Designing a minibinder against a chagasin domain protein

The target is a proteinase inhibitor I42 chagasin domain-containing protein from Dehalococcoidia: MYQVSVNNPEKKVKKGEYLKFTIANFPPNTALDYNIVQHNEYKSLGLGSVTSDANGGGTFATQLNNNPGKYSITVRNYTYGSAKDDFVIVEE

The starting design is a helical minibinder of 90 residues: MEKLAENVLAIMKAAYDDMKLKKGEIEKGMYDDEEKDDIVYDFASDFYQFENFIKRVEKSGKVSKKTIKKMKKQLKKFEKLLKKLIKAAQ

A model of the two together, with the target as the first chain:
Amino acid sequence: MYQVSVNNPEKKVKKGEYLKFTIANFPPNTALDYNIVQHNEYKSLGLGSVTSDANGGGTFATQLNNNPGKYSITVRNYTYGSAKDDFVIVEE
Amino acid sequence: MEKLAENVLAIMKAAYDDMKLKKGEIEKGMYDDEEKDDIVYDFASDFYQFENFIKRVEKSGKVSKKTIKKMKKQLKKFEKLLKKLIKAAQ
Repeated sequence: MYQVSVNNPEKKVKKGEYLKFTIANFPPNTALDYNIVQHNEYKSLGLGSVTSDANGGGTFATQLNNNPGKYSITVRNYTYGSAKDDFVIVEE
Repeated sequence: MEKLAENVLAIMKAAYDDMKLKKGEIEKGMYDDEEKDDIVYDFASDFYQFENFIKRVEKSGKVSKKTIKKMKKQLKKFEKLLKKLIKAAQ
């Protein structure tokens, strides 16, 4: 099954820091979309893209300057499948 | 690309129907707060996926304007229902 894991300790990200995430079990060398959605109003922070490595995995980072609260990152291979993980943005 | 867009349109319609069912279940009190949050998150994530797909295929120029119009119409229906779902889950 496709996997995404937030690597930040306790799955917490301070505002202005980088969300770090690892993907696994995706098709190798494949461009994937990721989307980060806030659970309060279910608004997207915008879409990003990552590309899996030759092993179908990888570790990536993106900077977040958004309000504290509960979020999820979803990594999608088009319509074929996706994986998600939860995290929180906390105040500095 | 045209056939893929038609398949995605069918998926959008199926997801819309599933959201109607889930909204009804939420209104009947079938889920706790965490379950409701997960349900709403999944449909919100679907909305952004569909929105992005439509933008990509429109920009590509490889899908007929007729099909793009159908997809945009379905996306608007999906968005309207999603807003109702969010309210129902509160």

The site spans a face of the target's strands, including D33, N35, V37, K70, S72, T74, R76 and K84, and the loops carrying H39, Y42, K43, S44, L47, Y78 and T79. The binder lays its second helix across this surface, with D37 and Y41 near the target's H39 and Y42, and F53 farther along at the target's Y78. Its first and third helices add contacts at the edges.

All structures and binding outcomes here come from computation, not from measurement. Each variant is made from, and compared with, the best design so far, called the baseline.

1. Y48→S is predicted to bind worse than the starting design. The binder's Y48, on the second helix, lies against the target's V37, K43 and S44 and hydrogen bonds to the backbone of its Y42 and S44. Serine only grazes the surface, and the binder's S45 and Q49 also lose their hydrogen bonds to the target. The position probably needs a side chain long enough to cover this patch and reach the loop backbone.

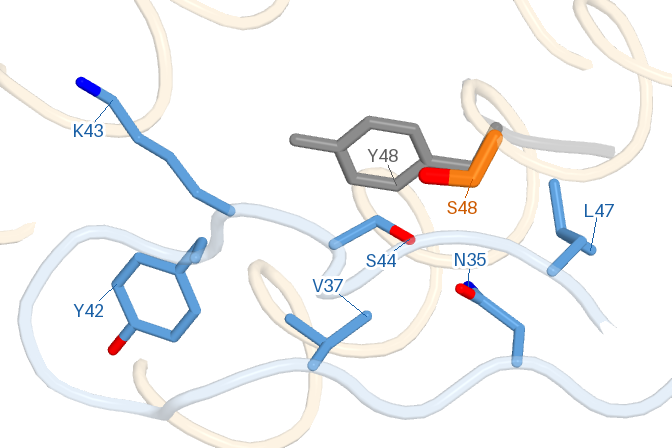
Y48→S near the target's V37, Y42, K43 and S44, with the old side chain in gray, the new one in orange and target residues in blue. These views use one predicted model apiece and draw its polar contacts as dashes; a bond that most other predictions lack is treated as absent in the text.

2. With D37→S, the binder is less likely to bind, by the model. The aspartate, early in the second helix, rests against the target's H39 and Y42, hydrogen bonds to them and forms a salt bridge with its K70. Serine keeps the hydrogen bonds but gives up the packing and the salt bridge, which suggests that hydrogen bonding alone is not enough here.

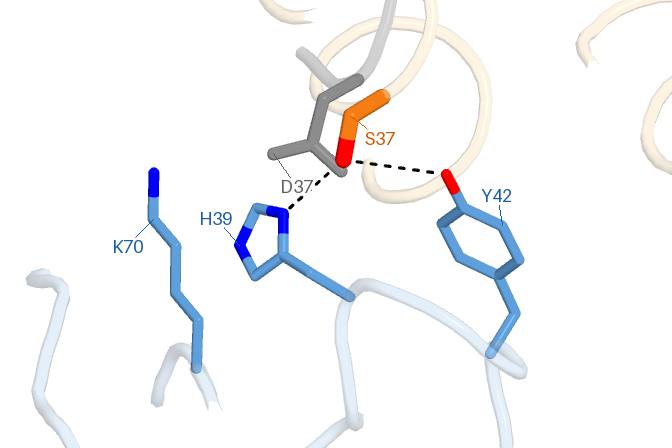
D37→S beside the target's H39, Y42 and K70.

3. A44→M is predicted to bind far worse. The alanine sits in the second helix, just brushing the target's Y42. With methionine, the model cannot place the binder reliably, so there are no new contacts to inspect. One reading is that the helix passes too close to the target here to admit a larger side chain.

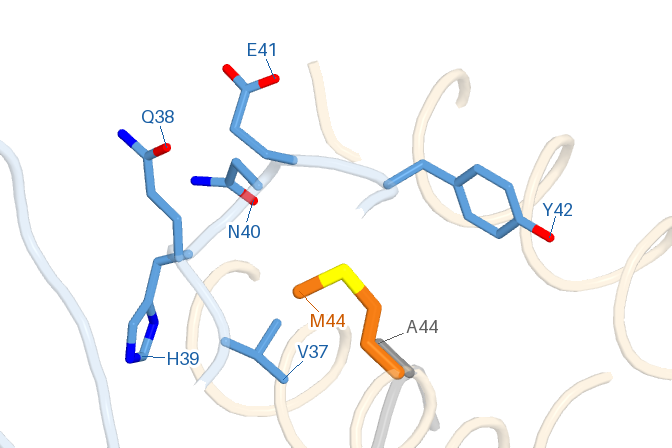
A44→M near the target's V37, H39 and Y42.

4. The model rates D37→N as less likely to bind. Asparagine keeps the hydrogen bonds to the target's H39 and Y42 and adds one to the backbone of its N40, but the packing and the K70 salt bridge are gone. The binder's Y41 also loses contact with the target's T74 and K84. Since asparagine is nearly the shape of aspartate, the missing charge is the likely cause.

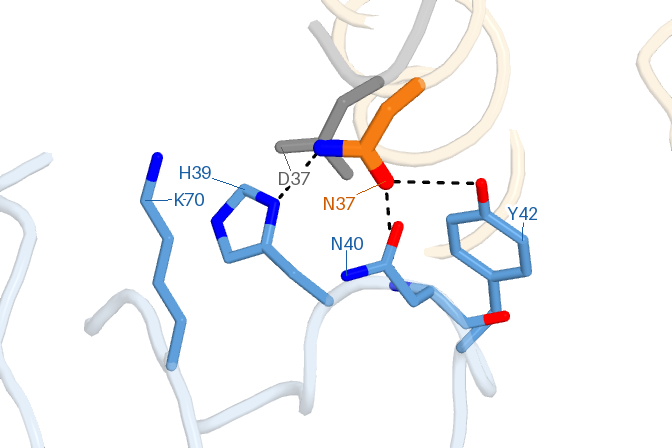
D37→N among the target's H39, N40, Y42 and K70.

5. Y48→R + N52→H is far less likely to bind, by the model. The change removes the tyrosine from the target's Y42 to S44 loop, along with the asparagine that touches the target's L47 one helical turn later. No dependable complex emerges. Arginine may be unwelcome near the target's positive K43, but the two changes cannot be judged separately.

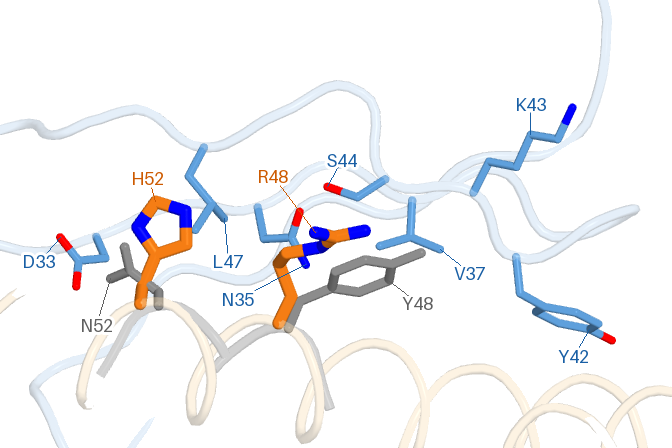
Y48→R + N52→H facing the target's V37, K43, S44 and L47.

6. For D37→L, predicted binding is far worse. Leucine can supply neither the aspartate's hydrogen bonds to the target's H39 and Y42 nor its salt bridge to K70, and the binder's placement becomes uncertain. The series suggests an order of preference: a negative charge first, a neutral polar group next and a hydrocarbon last.

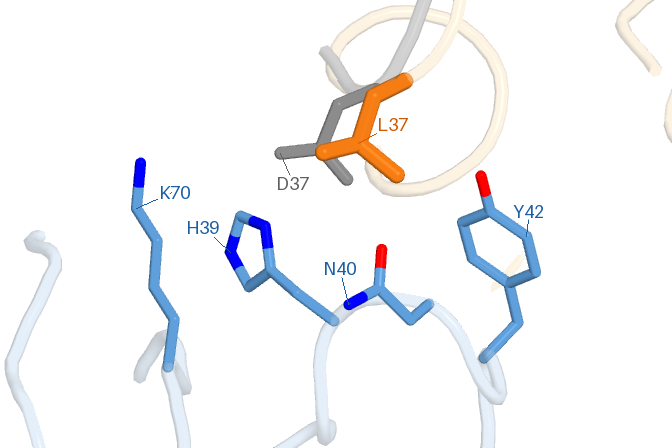
D37→L next to the target's H39, Y42 and K70.

7. S45→N + F53→I is predicted to bind better and becomes the baseline. In the middle of the second helix, serine's hydrogen bond to the target's R76 gives way to an asparagine that hydrogen bonds to its N35 and lies against its T74. Isoleucine keeps the contact that phenylalanine made with the target's Y78, while the binder's Q49 loses its hydrogen bonds. A closer fit to the strands may explain the gain, though neither change is tested alone.

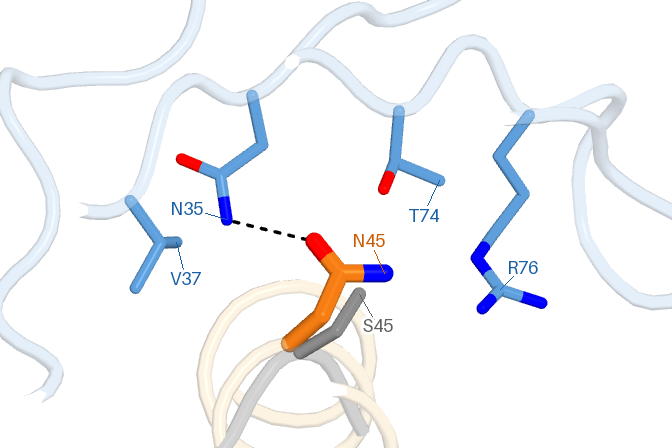
S45→N over the target's N35, V37, T74 and R76.

8. A44→V makes the binder far less likely to bind, by the model. Valine presses on the target's Y42 more than alanine does, and the binder's V8 gains contact with the target's T79. However, the binder's Y41 and Y48 lose interactions with that same Y42, and its D37 loses the K70 salt bridge. As with methionine, extra bulk seems to disturb how the neighbors sit.

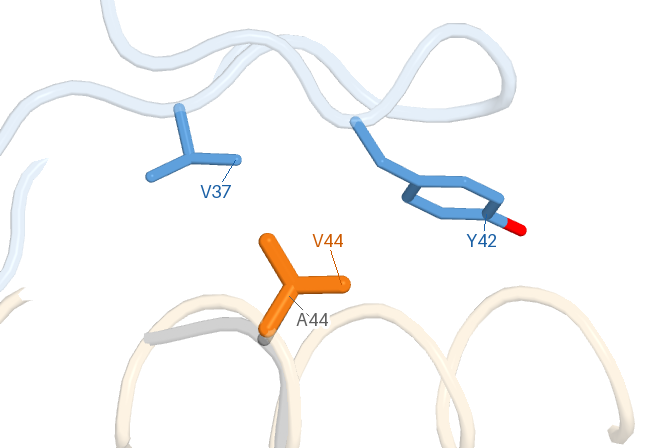
A44→V beside the target's V37 and Y42.

9. Predicted binding is far worse for N45→L + R56→Y. Leucine touches the target's N35 and T74 but cannot make asparagine's hydrogen bond. Tyrosine, late in the second helix, finds no lasting partner in place of arginine's salt bridge to the target's D33. The salt bridge from the binder's D46 to the target's R76 also goes, as does the contact between the binder's I11 and the target's T79. Either change could be responsible.

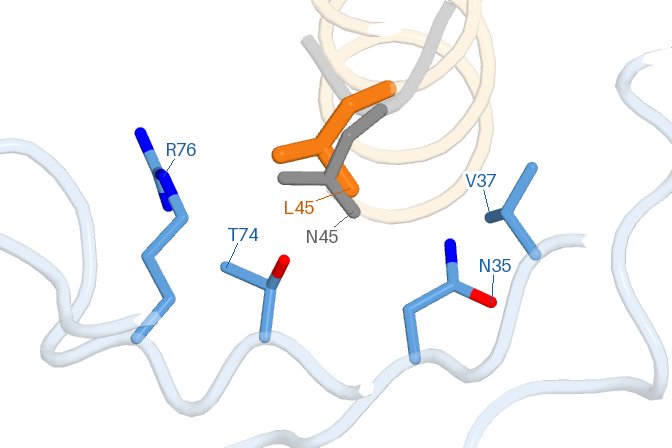
N45→L against the target's N35, T74 and R76.

10. N45→Y is predicted to bind far worse. Asparagine fits against the target's N35 and T74, whereas tyrosine leaves the model without a trustworthy arrangement of the two proteins. An aromatic ring is probably too large for the space between the helix and the target's strands.

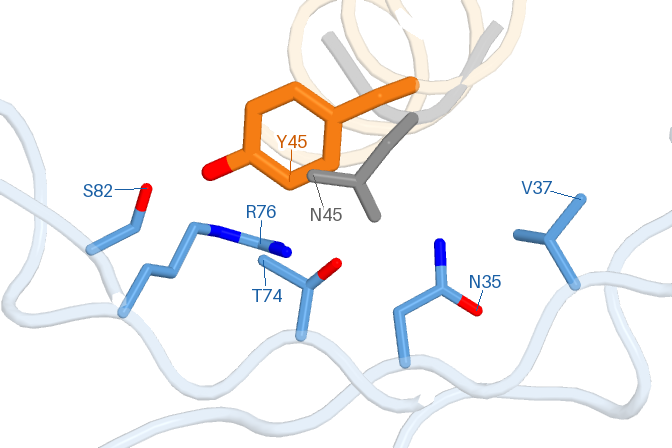
N45→Y near the target's N35, T74, R76 and S82.

11. V8→L is about as likely to bind as the baseline, by the model, and is not kept. Valine, on the first helix, only skims the target's Y78 and T79. Leucine makes firmer contact with T79, and the binder's A44 and Q49 gain interactions with the target's Y42 and R76, respectively. Added contacts do not necessarily improve a prediction.

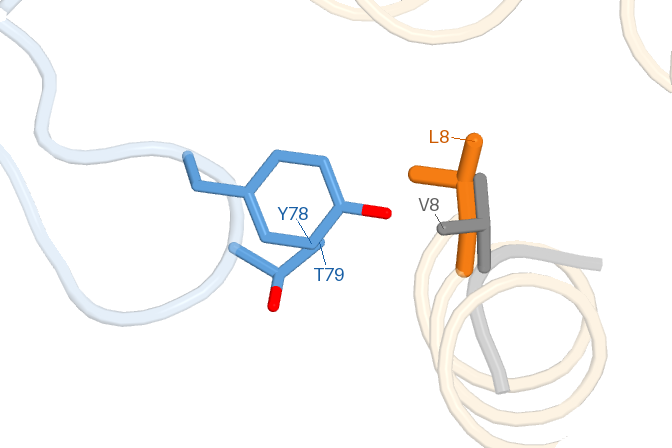
V8→L by the target's Y78 and T79.

12. V40→Y is far less likely to bind, by the model. Both the old valine and the new tyrosine lie against the target's Y42 from the second helix, so the contacts do not explain the drop. The larger ring may simply fit less comfortably.

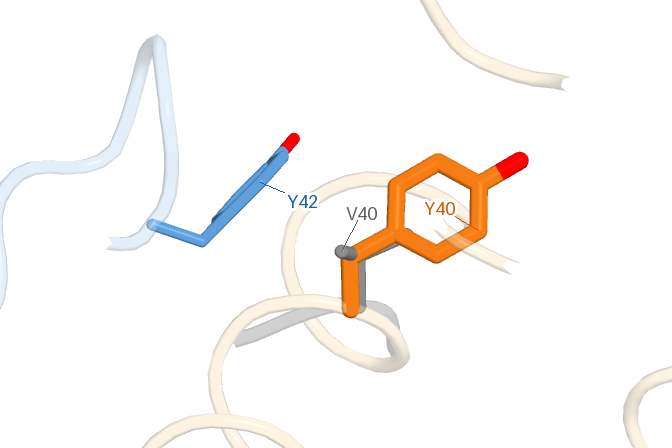
V40→Y alongside the target's Y42.

13. D38→N + N45→V leaves predicted binding about the same, and the baseline stands. Asparagine at 38 removes a negative charge close to the target's D86 and lightly touches its K84. Valine keeps the contact with the target's T74 but not the hydrogen bond to N35. Elsewhere, the binder's Q49 gains a hydrogen bond and its N52 loses one. Either a compact side chain suffices at 45, or relief of charge repulsion offsets a loss there.

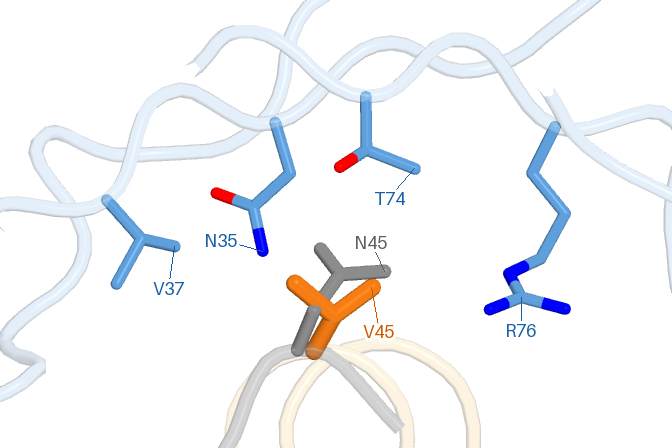
N45→V over the target's N35, V37, T74 and R76.

14. V40→Y + D42→S is predicted to bind far worse. The change replaces the valine against the target's Y42 and the aspartate that pairs with its K84, and the model settles on no clear complex. Because V40→Y alone already causes a large drop, this variant says little about the salt bridge.

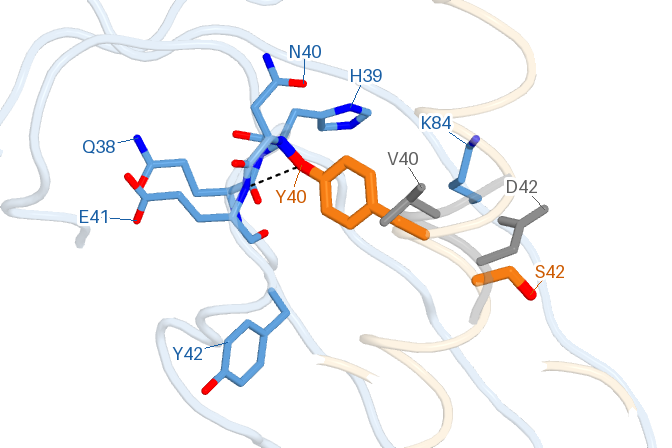
V40→Y + D42→S near the target's H39, Y42 and K84.

15. With V57→L, the binder is about as likely to bind, by the model, so valine stays. Either side chain, late in the second helix, makes only glancing contact with the target's Y78. The position appears too peripheral for one extra carbon to matter.

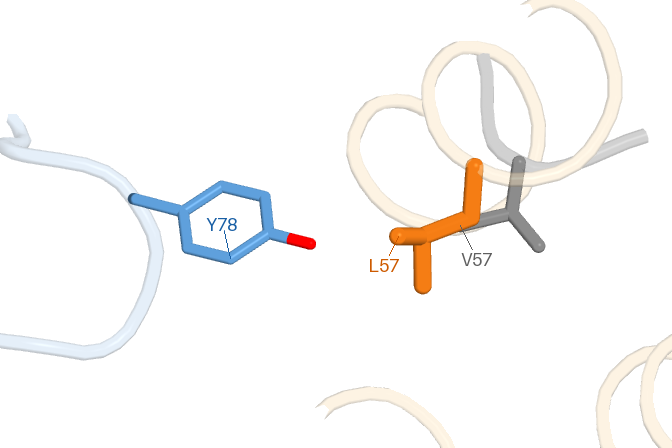
V57→L near the target's Y78.

16. The model finds Y48→L + Q49→K far less likely to bind. Leucine lacks the hydroxyl with which tyrosine can bond to the backbone of the target's Y42 and S44. Lysine brings a positive charge to where glutamine rests on the target's positive R76. Both are plausible liabilities, but the predicted complex is too uncertain to tell them apart.

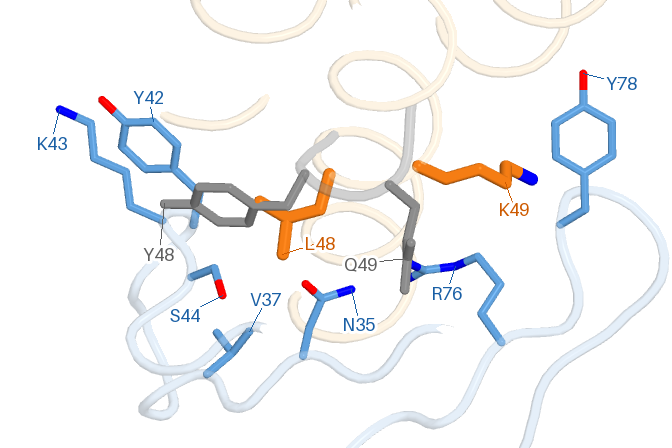
Y48→L + Q49→K facing the target's Y42, K43, S44 and R76.

17. Q49→M is predicted to bind better and is carried forward as the baseline. Glutamine at this point lies against the target's R76 without hydrogen bonding to it. Methionine keeps that contact and extends to the target's D33, although the binder's N52 loses its hydrogen bond to D33. Charged residues have nonpolar stems, and a flexible, uncharged side chain probably covers them well.

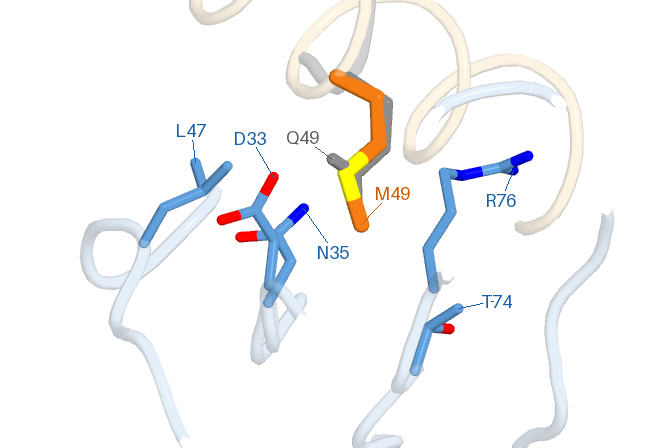
Q49→M among the target's D33, N35, T74 and R76.

18. V40→G + I86→E is far less likely to bind, by the model. The binder's V40 and its third-helix I86 both flank the target's Y42. Glycine all but loses this contact, while glutamate keeps it but sets a charge against the ring. The binder's D37 gains a hydrogen bond to the backbone of the target's N40 yet loses its Y42 packing and K70 salt bridge. The nonpolar surroundings of Y42 appear to matter, though glycine may also weaken the helix.

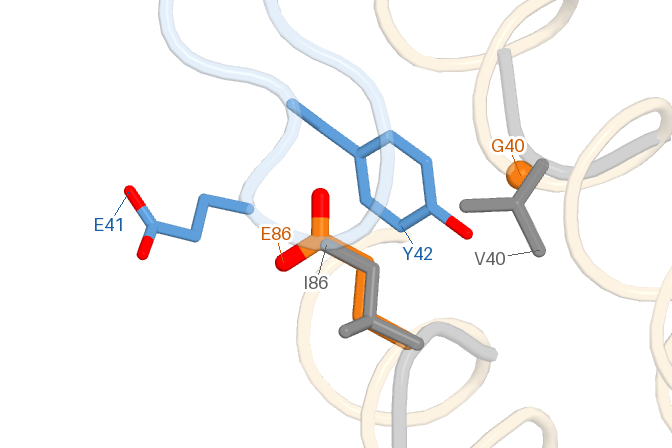
V40→G + I86→E around the target's E41 and Y42.

19. For M49→Q + I86→S, predicted binding is far worse. Glutamine retains the contact with the target's R76 but not with its D33, and serine hardly reaches the target's Y42, which isoleucine covers. Undoing the methionine should cost something, as variant 17 shows. The size of the drop suggests that losing I86 adds to that cost.

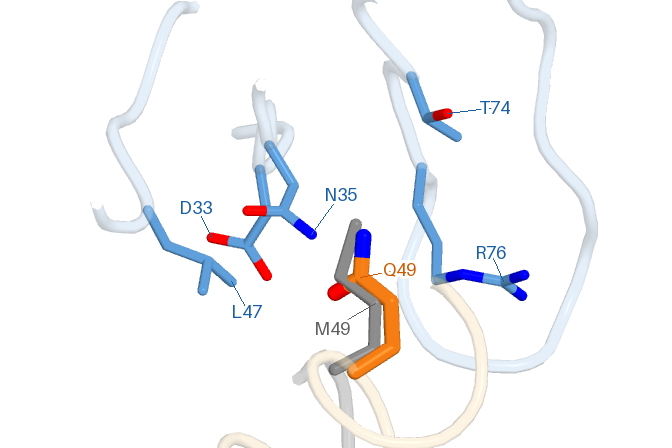
M49→Q near the target's D33, T74 and R76.

The best design overall is variant 17, which carries S45→N + Q49→M + F53→I. It is predicted to bind far better than the starting design, and its modelled interface is confident.

Its sequence is: MEKLAENVLAIMKAAYDDMKLKKGEIEKGMYDDEEKDDIVYDFANDFYMFENIIKRVEKSGKVSKKTIKKMKKQLKKFEKLLKKLIKAAQ

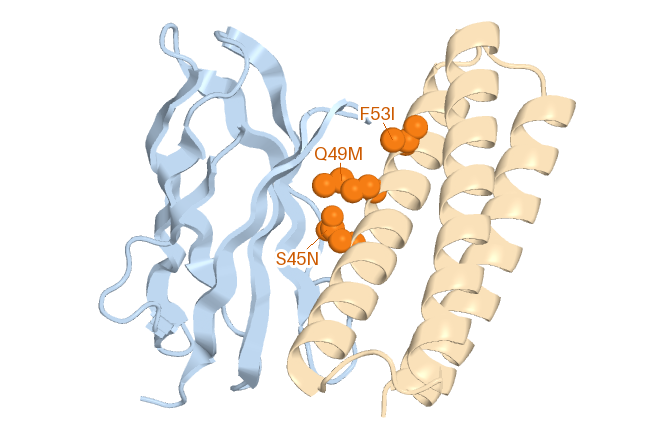
The whole final complex, with the target in pale blue, the binder in pale orange and the side chains that differ from the start as orange spheres.

For this target, the predictions favor a helix that fits closely around the Y42 loop and continues across the strands. At the loop, they favor aspartate at binder position 37, to meet the target's H39, Y42 and K70, and tyrosine at 48, to reach the loop backbone. Alanine is preferred at 44, and the nonpolar V40 and I86 flank the target's Y42, although the evidence for I86 comes only from paired changes. The binder's Y41, never varied, spans loop and strands and hydrogen bonds to the target's S72 backbone and T74.

Across the strands, the predictions favor a compact residue such as asparagine at binder position 45 and methionine at 49, with isoleucine at 53 against the target's Y78. The final model also pairs the binder's D38 and D42 with the target's K84, its D46 with the target's R76, and its R56 with the target's D33, though none of these salt bridges is tested alone.

The changes to avoid, by the model, are added bulk at binder position 44, tyrosine at 40 or 45, loss of the negative charge at 37 and loss of the tyrosine at 48. Swapping valine for leucine at 8 or 57 brings no predicted benefit.